Shaping a minibinder to a DUF2505 family protein

A tryptophan, the only one in its chain, sits on a strand of a DUF2505 family protein from a Myxococcales bacterium. It belongs to a largely hydrophobic site built from strands, helices and loops, and that site is our target.

The target sequence is: MSHVFACSPAELLSVLDDPSFDERMSARTGVVREVLERKEDESGSYVRFRVTANKEIPAVMAKAIGADRIRYEQESRRAAGSTTLAWTIIPMVLASKFQGSGTTTVRATATGCERVIEGELVVKVPIVGKQMEAKLLESVEESYNQAAALAAEMLAERAAGA

We start from a 71-residue minibinder with two helices and a tail: RRKKTVEEEFIEMSNVQIGKIRELRELREELKESGADEELIKEVEDMEKEAKEGLKVVDLLYLSHGQFVLQ

Predicted structure:
């Protein structure tokens, strides 16, 4: 999936890295992201996030699965000079049942830039796993659409002198 | 034809898992009553356990629906 923006790749990345971006996304989605680790050097960058949903797991279910909150972590790596971010999901709940990895690329275009997201999300449940993957992908797509909308809003705000 | 809600879709997936669990339990009981090989019985027990784990995954995904944000 992809979105287009009327700005340079560097301008888009600056918006996505803005601390207010995560804050405003959290207000819209109810999901909290925490930076656990950030490294940057001459070879590239690395970031690890913890993502926590604001819904609590019902007590009976929490005992069954060994967790009281819906939580996962994301590792992201980008080589120096690249606009491609390689990401991997580290599930924290029912971890053996999930896998996720892929890339996010920001490309310059004639009219601005394009952010392209490619990857796989796997749910390892016989019979219904593909259906569950489809529902998970719909949720992820909606969140990327919301992120693109917010990024466009923030770009417009910056252009207006904010 | 109205579009299914997210809740309806997750209920359908849950019902599939519940039906599978029931079928495997019944098969396990039939195999034990017939004196089937213990290795076959163990295979069915493992399938039953996996189906129960799958039901937990369906429930977790429903609770977390709309709360996955990749960046």

Every structure here is computed, and each change in binding is a prediction from a model's scoring of the interface, not a measurement. Each variant is built on the best design so far, the current lead, and compared with it.

We begin with G19A, S64A and H65Y, and the variant is superior to the starting design by the score. At the base of the binder's tail, His65 only grazes target Ser139, whereas Tyr65 lies against target Lys135 and Ser139 and hydrogen-bonds to Glu138. Binder Ala64 keeps the serine's contact with target Ile70, and position 19 has no lasting contact either way. The tyrosine's longer reach plausibly helps, though both alanines could also steady their helices. All three replacements carry forward.

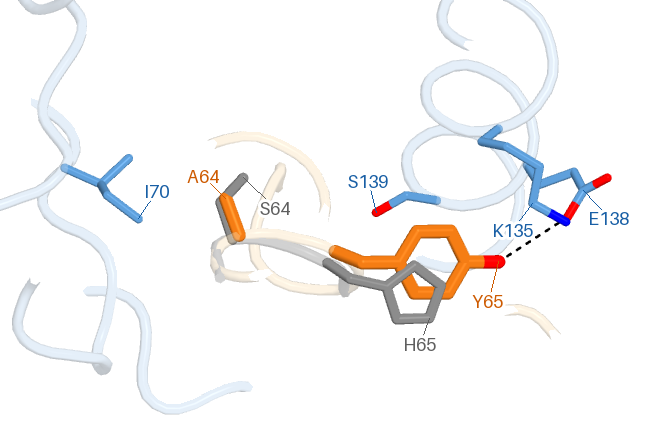
H65Y and S64A, with old side chains in gray, new ones in orange, and target Ile70, Lys135, Glu138 and Ser139 in blue. Dashes in these pictures mark polar contacts in a single prediction; some don't hold up in repeat predictions, and the text doesn't count them.

L60I, Y65D and Q67N together are far inferior by the score. In the current lead, Leu60 rests on target Ile70, Val93 and Leu94, Tyr65 bonds to target Glu138, and Gln67 bonds to the backbone of target Asn54. The model cannot place the variant reliably, so we have no new contacts to read. An aspartate near target Glu138 might be repelled.

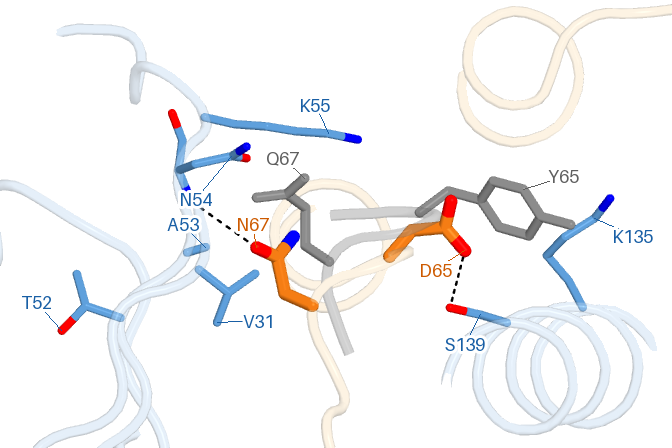
Q67N and Y65D with target Val31, Ala53, Asn54, Lys135 and Ser139.

M13Q with L70Y is also far inferior by the score. Binder Met13 had touched target Val128, Gln131 and Met132, while binder Leu70 sat in a pocket formed by the target's tryptophan, Trp87, with Ile89, Val140 and Tyr144. No trustworthy arrangement emerges afterward. Both replacements bring polar groups to greasy surfaces, where shedding water may be costly.

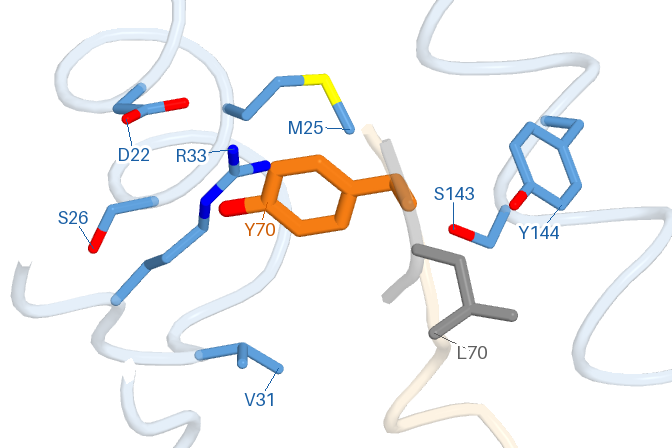
L70Y with target Asp22, Met25, Arg33, Ser143 and Tyr144.

Pairing G54K with Y65N gives a variant that the score rates far inferior, again with an uncertain placement. Gly54, in the binder's second helix, lies just within reach of target Val125, so there may be no room for lysine. Asparagine, for its part, lacks the ring that Tyr65 lays on target Lys135 and Ser139.

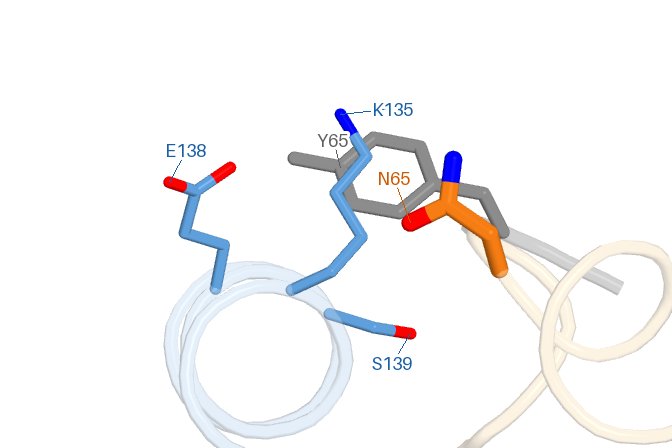
Y65N beside target Lys135, Glu138 and Ser139.

Now take V57A and L60W, both in the second helix: by the score, the pair is superior. Trp60 keeps the leucine's contacts with target Ile70, Val93 and Leu94 and adds Ile65 and Phe98. Ala57 stays on target Lys97 and Phe98 but gives up Leu94, Val125 and Met132. The two positions are about a helical turn apart, so shrinking one may make room for enlarging the other. This becomes the current lead.

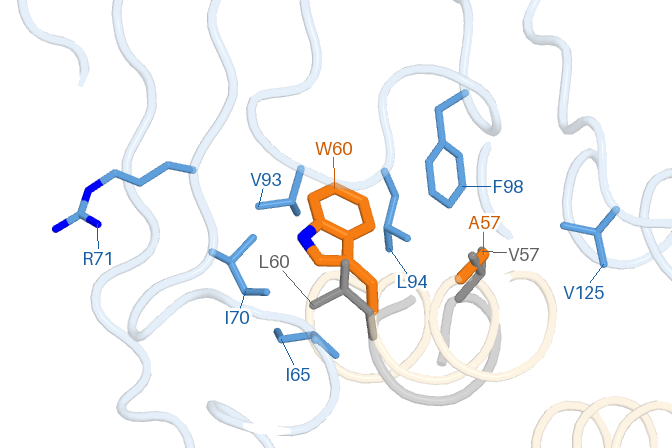
L60W and V57A among target Ile65, Ile70, Val93, Leu94, Phe98 and Val125.

D59F and L63Y, on the same helix, prove superior by the score. Where Asp59 met only target Met61, Phe59 also reaches Ile65. Tyr63 retains the leucine's target partners, Ile57, Met61 and Ile70, and extends to Lys55, Pro58 and Ile65. Broad rings probably cover this mostly nonpolar patch better than a carboxylate and a leucine do. We keep both.

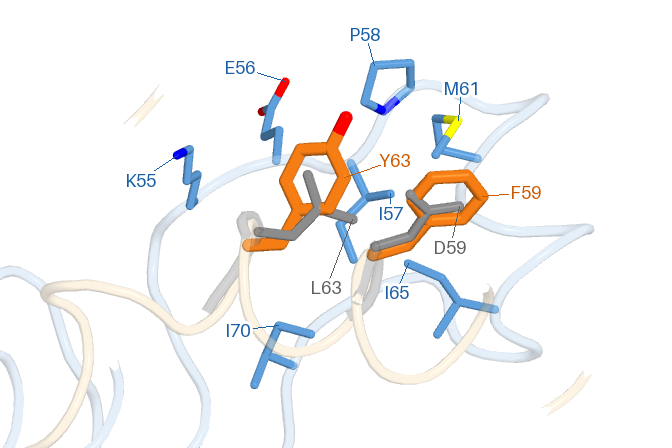
L63Y and D59F with target Lys55, Ile57, Pro58, Met61, Ile65 and Ile70.

With F59D and W60Y, the design is inferior by the score. Tyr60 gains a hydrogen bond to the backbone of target Arg71, but binder positions 59, 60 and 63 all lose touch with target Ile65. The new bond apparently does not repay the lost hydrophobic cover, and the current lead stands.

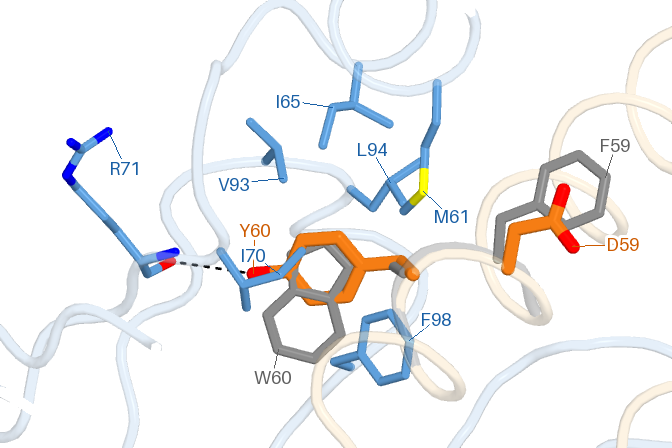
W60Y and F59D near target Met61, Ile65, Ile70, Arg71 and Phe98.

The combination of K20Y, E50D and L70F comes out superior by the score. On the first helix, Lys20 had no stable partner in the current lead, while Tyr20 leans on target Pro126 and Ile127. Asp50 preserves the salt bridge to target Lys97 and adds a backbone hydrogen bond to it. Binder Phe70 takes the leucine's place against target Trp87, Ile89, Val140 and Tyr144, offering more surface with no hydroxyl to bury. Any of these could contribute, and all enter the current lead.

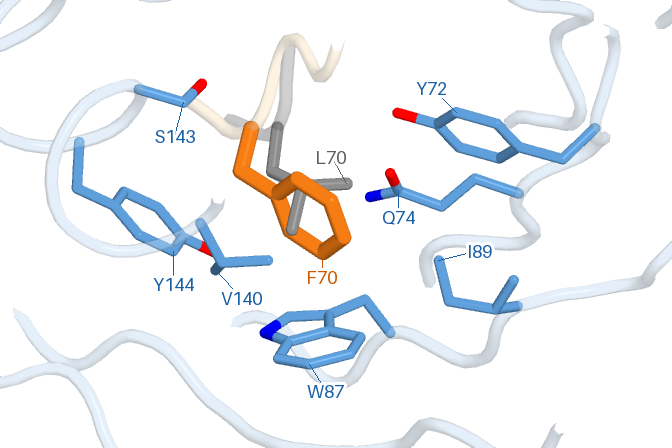
L70F among target Trp87, Ile89, Val140, Ser143 and Tyr144.

The score finds E9R, A64V and F70M far inferior. Binder Glu9 had formed a salt bridge with target Lys135, and Arg9 puts a positive charge beside that lysine. Val64 still meets target Ile70 and Met70 still occupies the pocket, but binder Trp60 and Tyr63 slip off target Ile65. Repulsion is a reasonable suspect, although altered packing may share the blame.

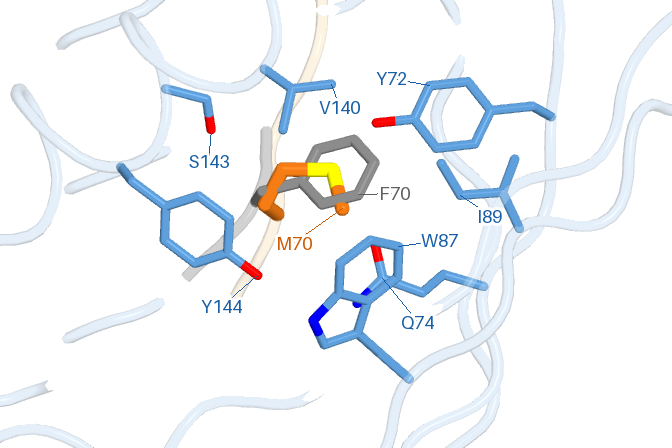
F70M with target Trp87, Ile89, Val140, Ser143 and Tyr144.

Next come V16S, D50P and Y65L, which are far inferior by the score. Ser16 only skims target Ile127 and Val128, where valine had nestled. Pro50 forfeits the salt bridge to target Lys97 and may distort the binder's helix. Leu65 keeps target Lys135 but loses Glu138 and Ser139. With contacts thinning in separate places, we cannot single out a cause.

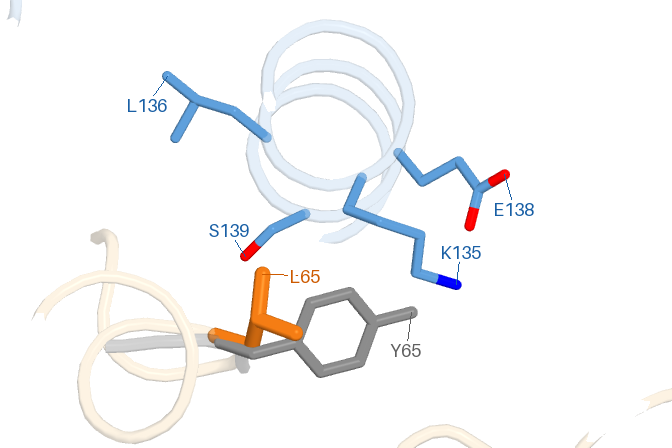
Y65L beside target Lys135, Leu136, Glu138 and Ser139.

E7K, E9Q and I11A leave the score about level. Binder positions 7 and 11 have no persistent target contact before or after. Gln9 trades the salt bridge with target Lys135 for a hydrogen bond, which suggests that a neutral polar partner can serve this lysine. The current lead is retained.

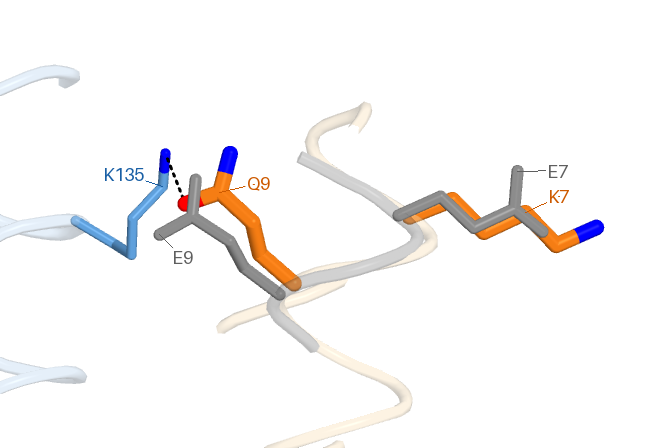
E9Q and E7K with target Lys135.

E9Q with G66T is likewise comparable by the score and is not adopted. Gln9 again hydrogen-bonds to target Lys135. Thr66 loses the glycine's backbone bond to target Ser139, and binder Gln67 lets go of target Val31 and Asn54. Meanwhile binder Val69 picks up target Ala53 and Ile70, so the tail may compensate by shifting.

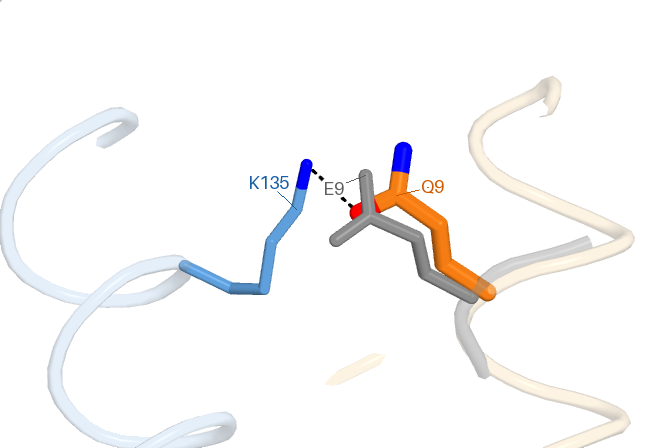
E9Q next to target Lys135.

For E12N, V16T and F68G, the score is essentially unchanged. Binder position 12 stays clear of the interface, and Thr16, shaped much like valine, still sits on target Ile127 and Val128. Gly68 abandons the ring's contacts with target Tyr72, Leu136, Ser139 and Val140. However, binder Val69 and Phe70 now lie against target Tyr72, and Phe70 reaches target Leu136 too, perhaps filling the gap. We stay with the current lead.

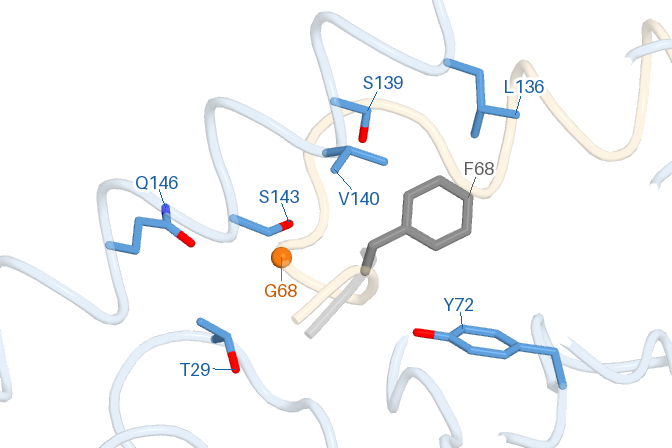
F68G with target Tyr72, Leu136, Ser139, Val140 and Ser143.

A variant carrying D50E, G54I and W60Y is far inferior by the score. Its position on the target is too uncertain for contacts to explain why. Glu50 served in earlier leads, so suspicion falls more on the other replacements. Isoleucine adds bulk where Gly54 brushed target Lys97 and Val125, and tyrosine brings a hydroxyl where Trp60 covered target Ile65, Ile70, Leu94 and Phe98.

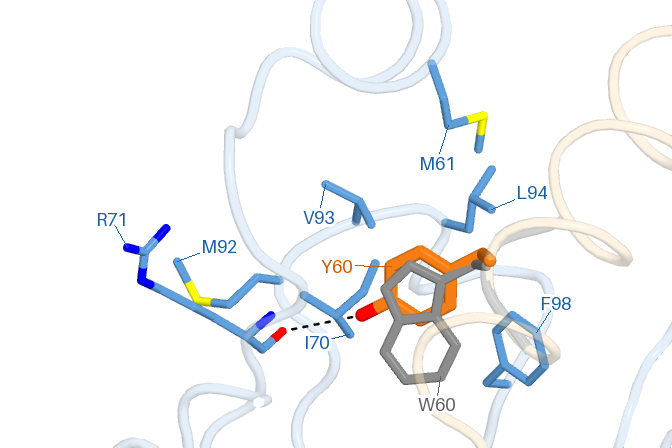
W60Y near target Met61, Ile70, Val93, Leu94 and Phe98.

W60L, Y63F and V69S roughly tie with the current lead by the score, and do not displace it. Leu60 reaches all of the tryptophan's target partners plus Val93, so in this setting the large ring seems dispensable. Phe63 matches the tyrosine's contacts, suggesting that the ring matters more there than the hydroxyl. Ser69 exchanges target Val31 for Val51 and keeps its backbone bond to target Tyr72.

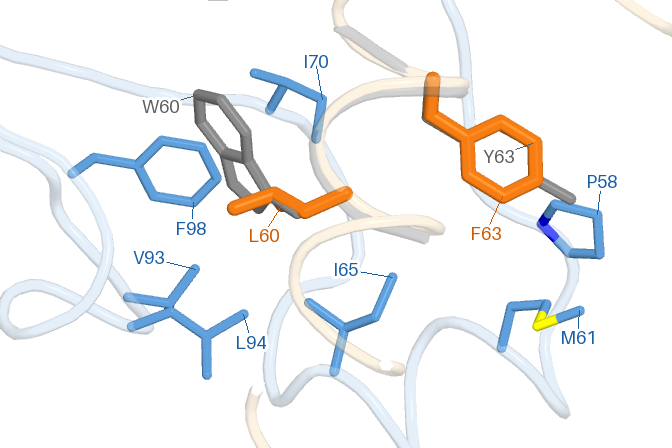
Y63F and W60L among target Pro58, Met61, Ile65, Ile70, Leu94 and Phe98.

Y20K, A57V and Y63L restore starting residues, and the result is far inferior by the score. Lys20 releases target Pro126 and Ile127, and Leu63 no longer reaches target Lys55, Pro58 or Ile65. Val57 regains target Leu94 and Val125, but both it and binder Trp60 lose target Phe98. Lost aromatic surface and crowding by the valine are both possible reasons.

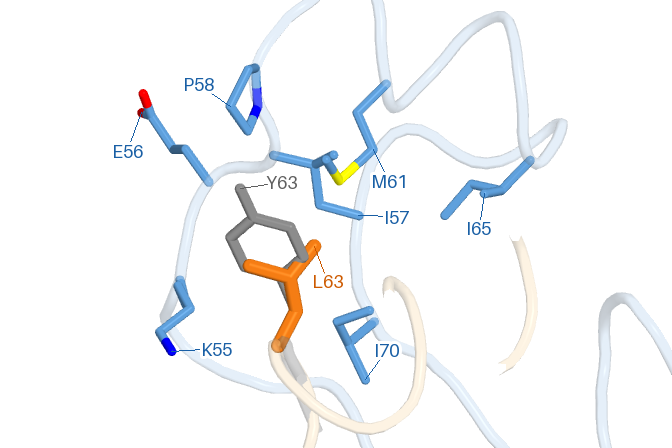
Y63L with target Lys55, Ile57, Pro58, Met61, Ile65 and Ile70.

Y65H, F68G and V69I are on a par with the current lead by the score. His65 lies on target Lys135 and Ser139 without bonding to Glu138, so that bond appears optional here. Gly68 again sheds the ring's contacts, while Ile69 spreads from target Val31 to Val51, Ala53, Ile70 and Tyr72, which may offset the loss. These replacements are not kept.

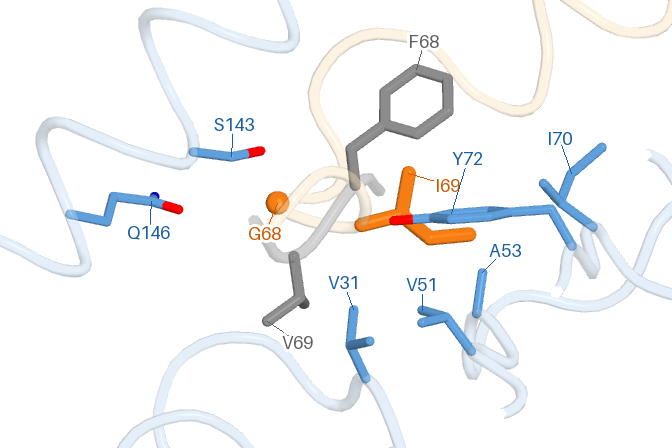
V69I and F68G with target Val31, Val51, Ala53, Ile70, Tyr72 and Ser143.

The best design overall therefore carries G19A, K20Y, E50D, V57A, D59F, L60W, L63Y, S64A, H65Y and L70F. It is far superior to the start by the score, and its interface is predicted with confidence.

Its sequence is: RRKKTVEEEFIEMSNVQIAYIRELRELREELKESGADEELIKEVEDMEKDAKEGLKAVFWLYYAYGQFVFQ

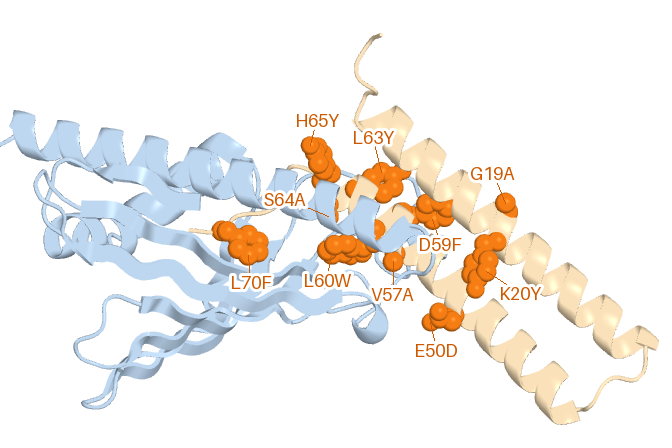
The whole final complex, with the target in pale blue, the binder in pale orange and side chains that differ from the start as orange spheres.

So what does this target want? Because the replacements came in groups, the lessons for single positions are inferences. The predictions favor a broad hydrophobic face on the binder's second helix, covering target Met61, Ile65, Ile70, Leu94 and Phe98. That means phenylalanine at 59, tryptophan or leucine at 60 and an aromatic ring at 63, with small residues at 54, 57 and 64. In the tail, they favor phenylalanine at 70 against target Trp87, and tyrosine or histidine at 65 against target Lys135 and Ser139. Binder positions 66, 68 and 69 are more forgiving.

On the first helix, the predictions favor methionine at 13, valine or threonine at 16 and tyrosine at 20, along target Pro126, Ile127 and Val128. The target's lysines are best met by an acid at binder position 50 for Lys97, and glutamate or glutamine at position 9 for Lys135. The features to avoid, each seen in variants with poorer predicted binding, are a positive charge at 9, proline at 50, bulk at 54, aspartate at 59, tyrosine at 60 or 70, and loss of the ring at 63 or 65.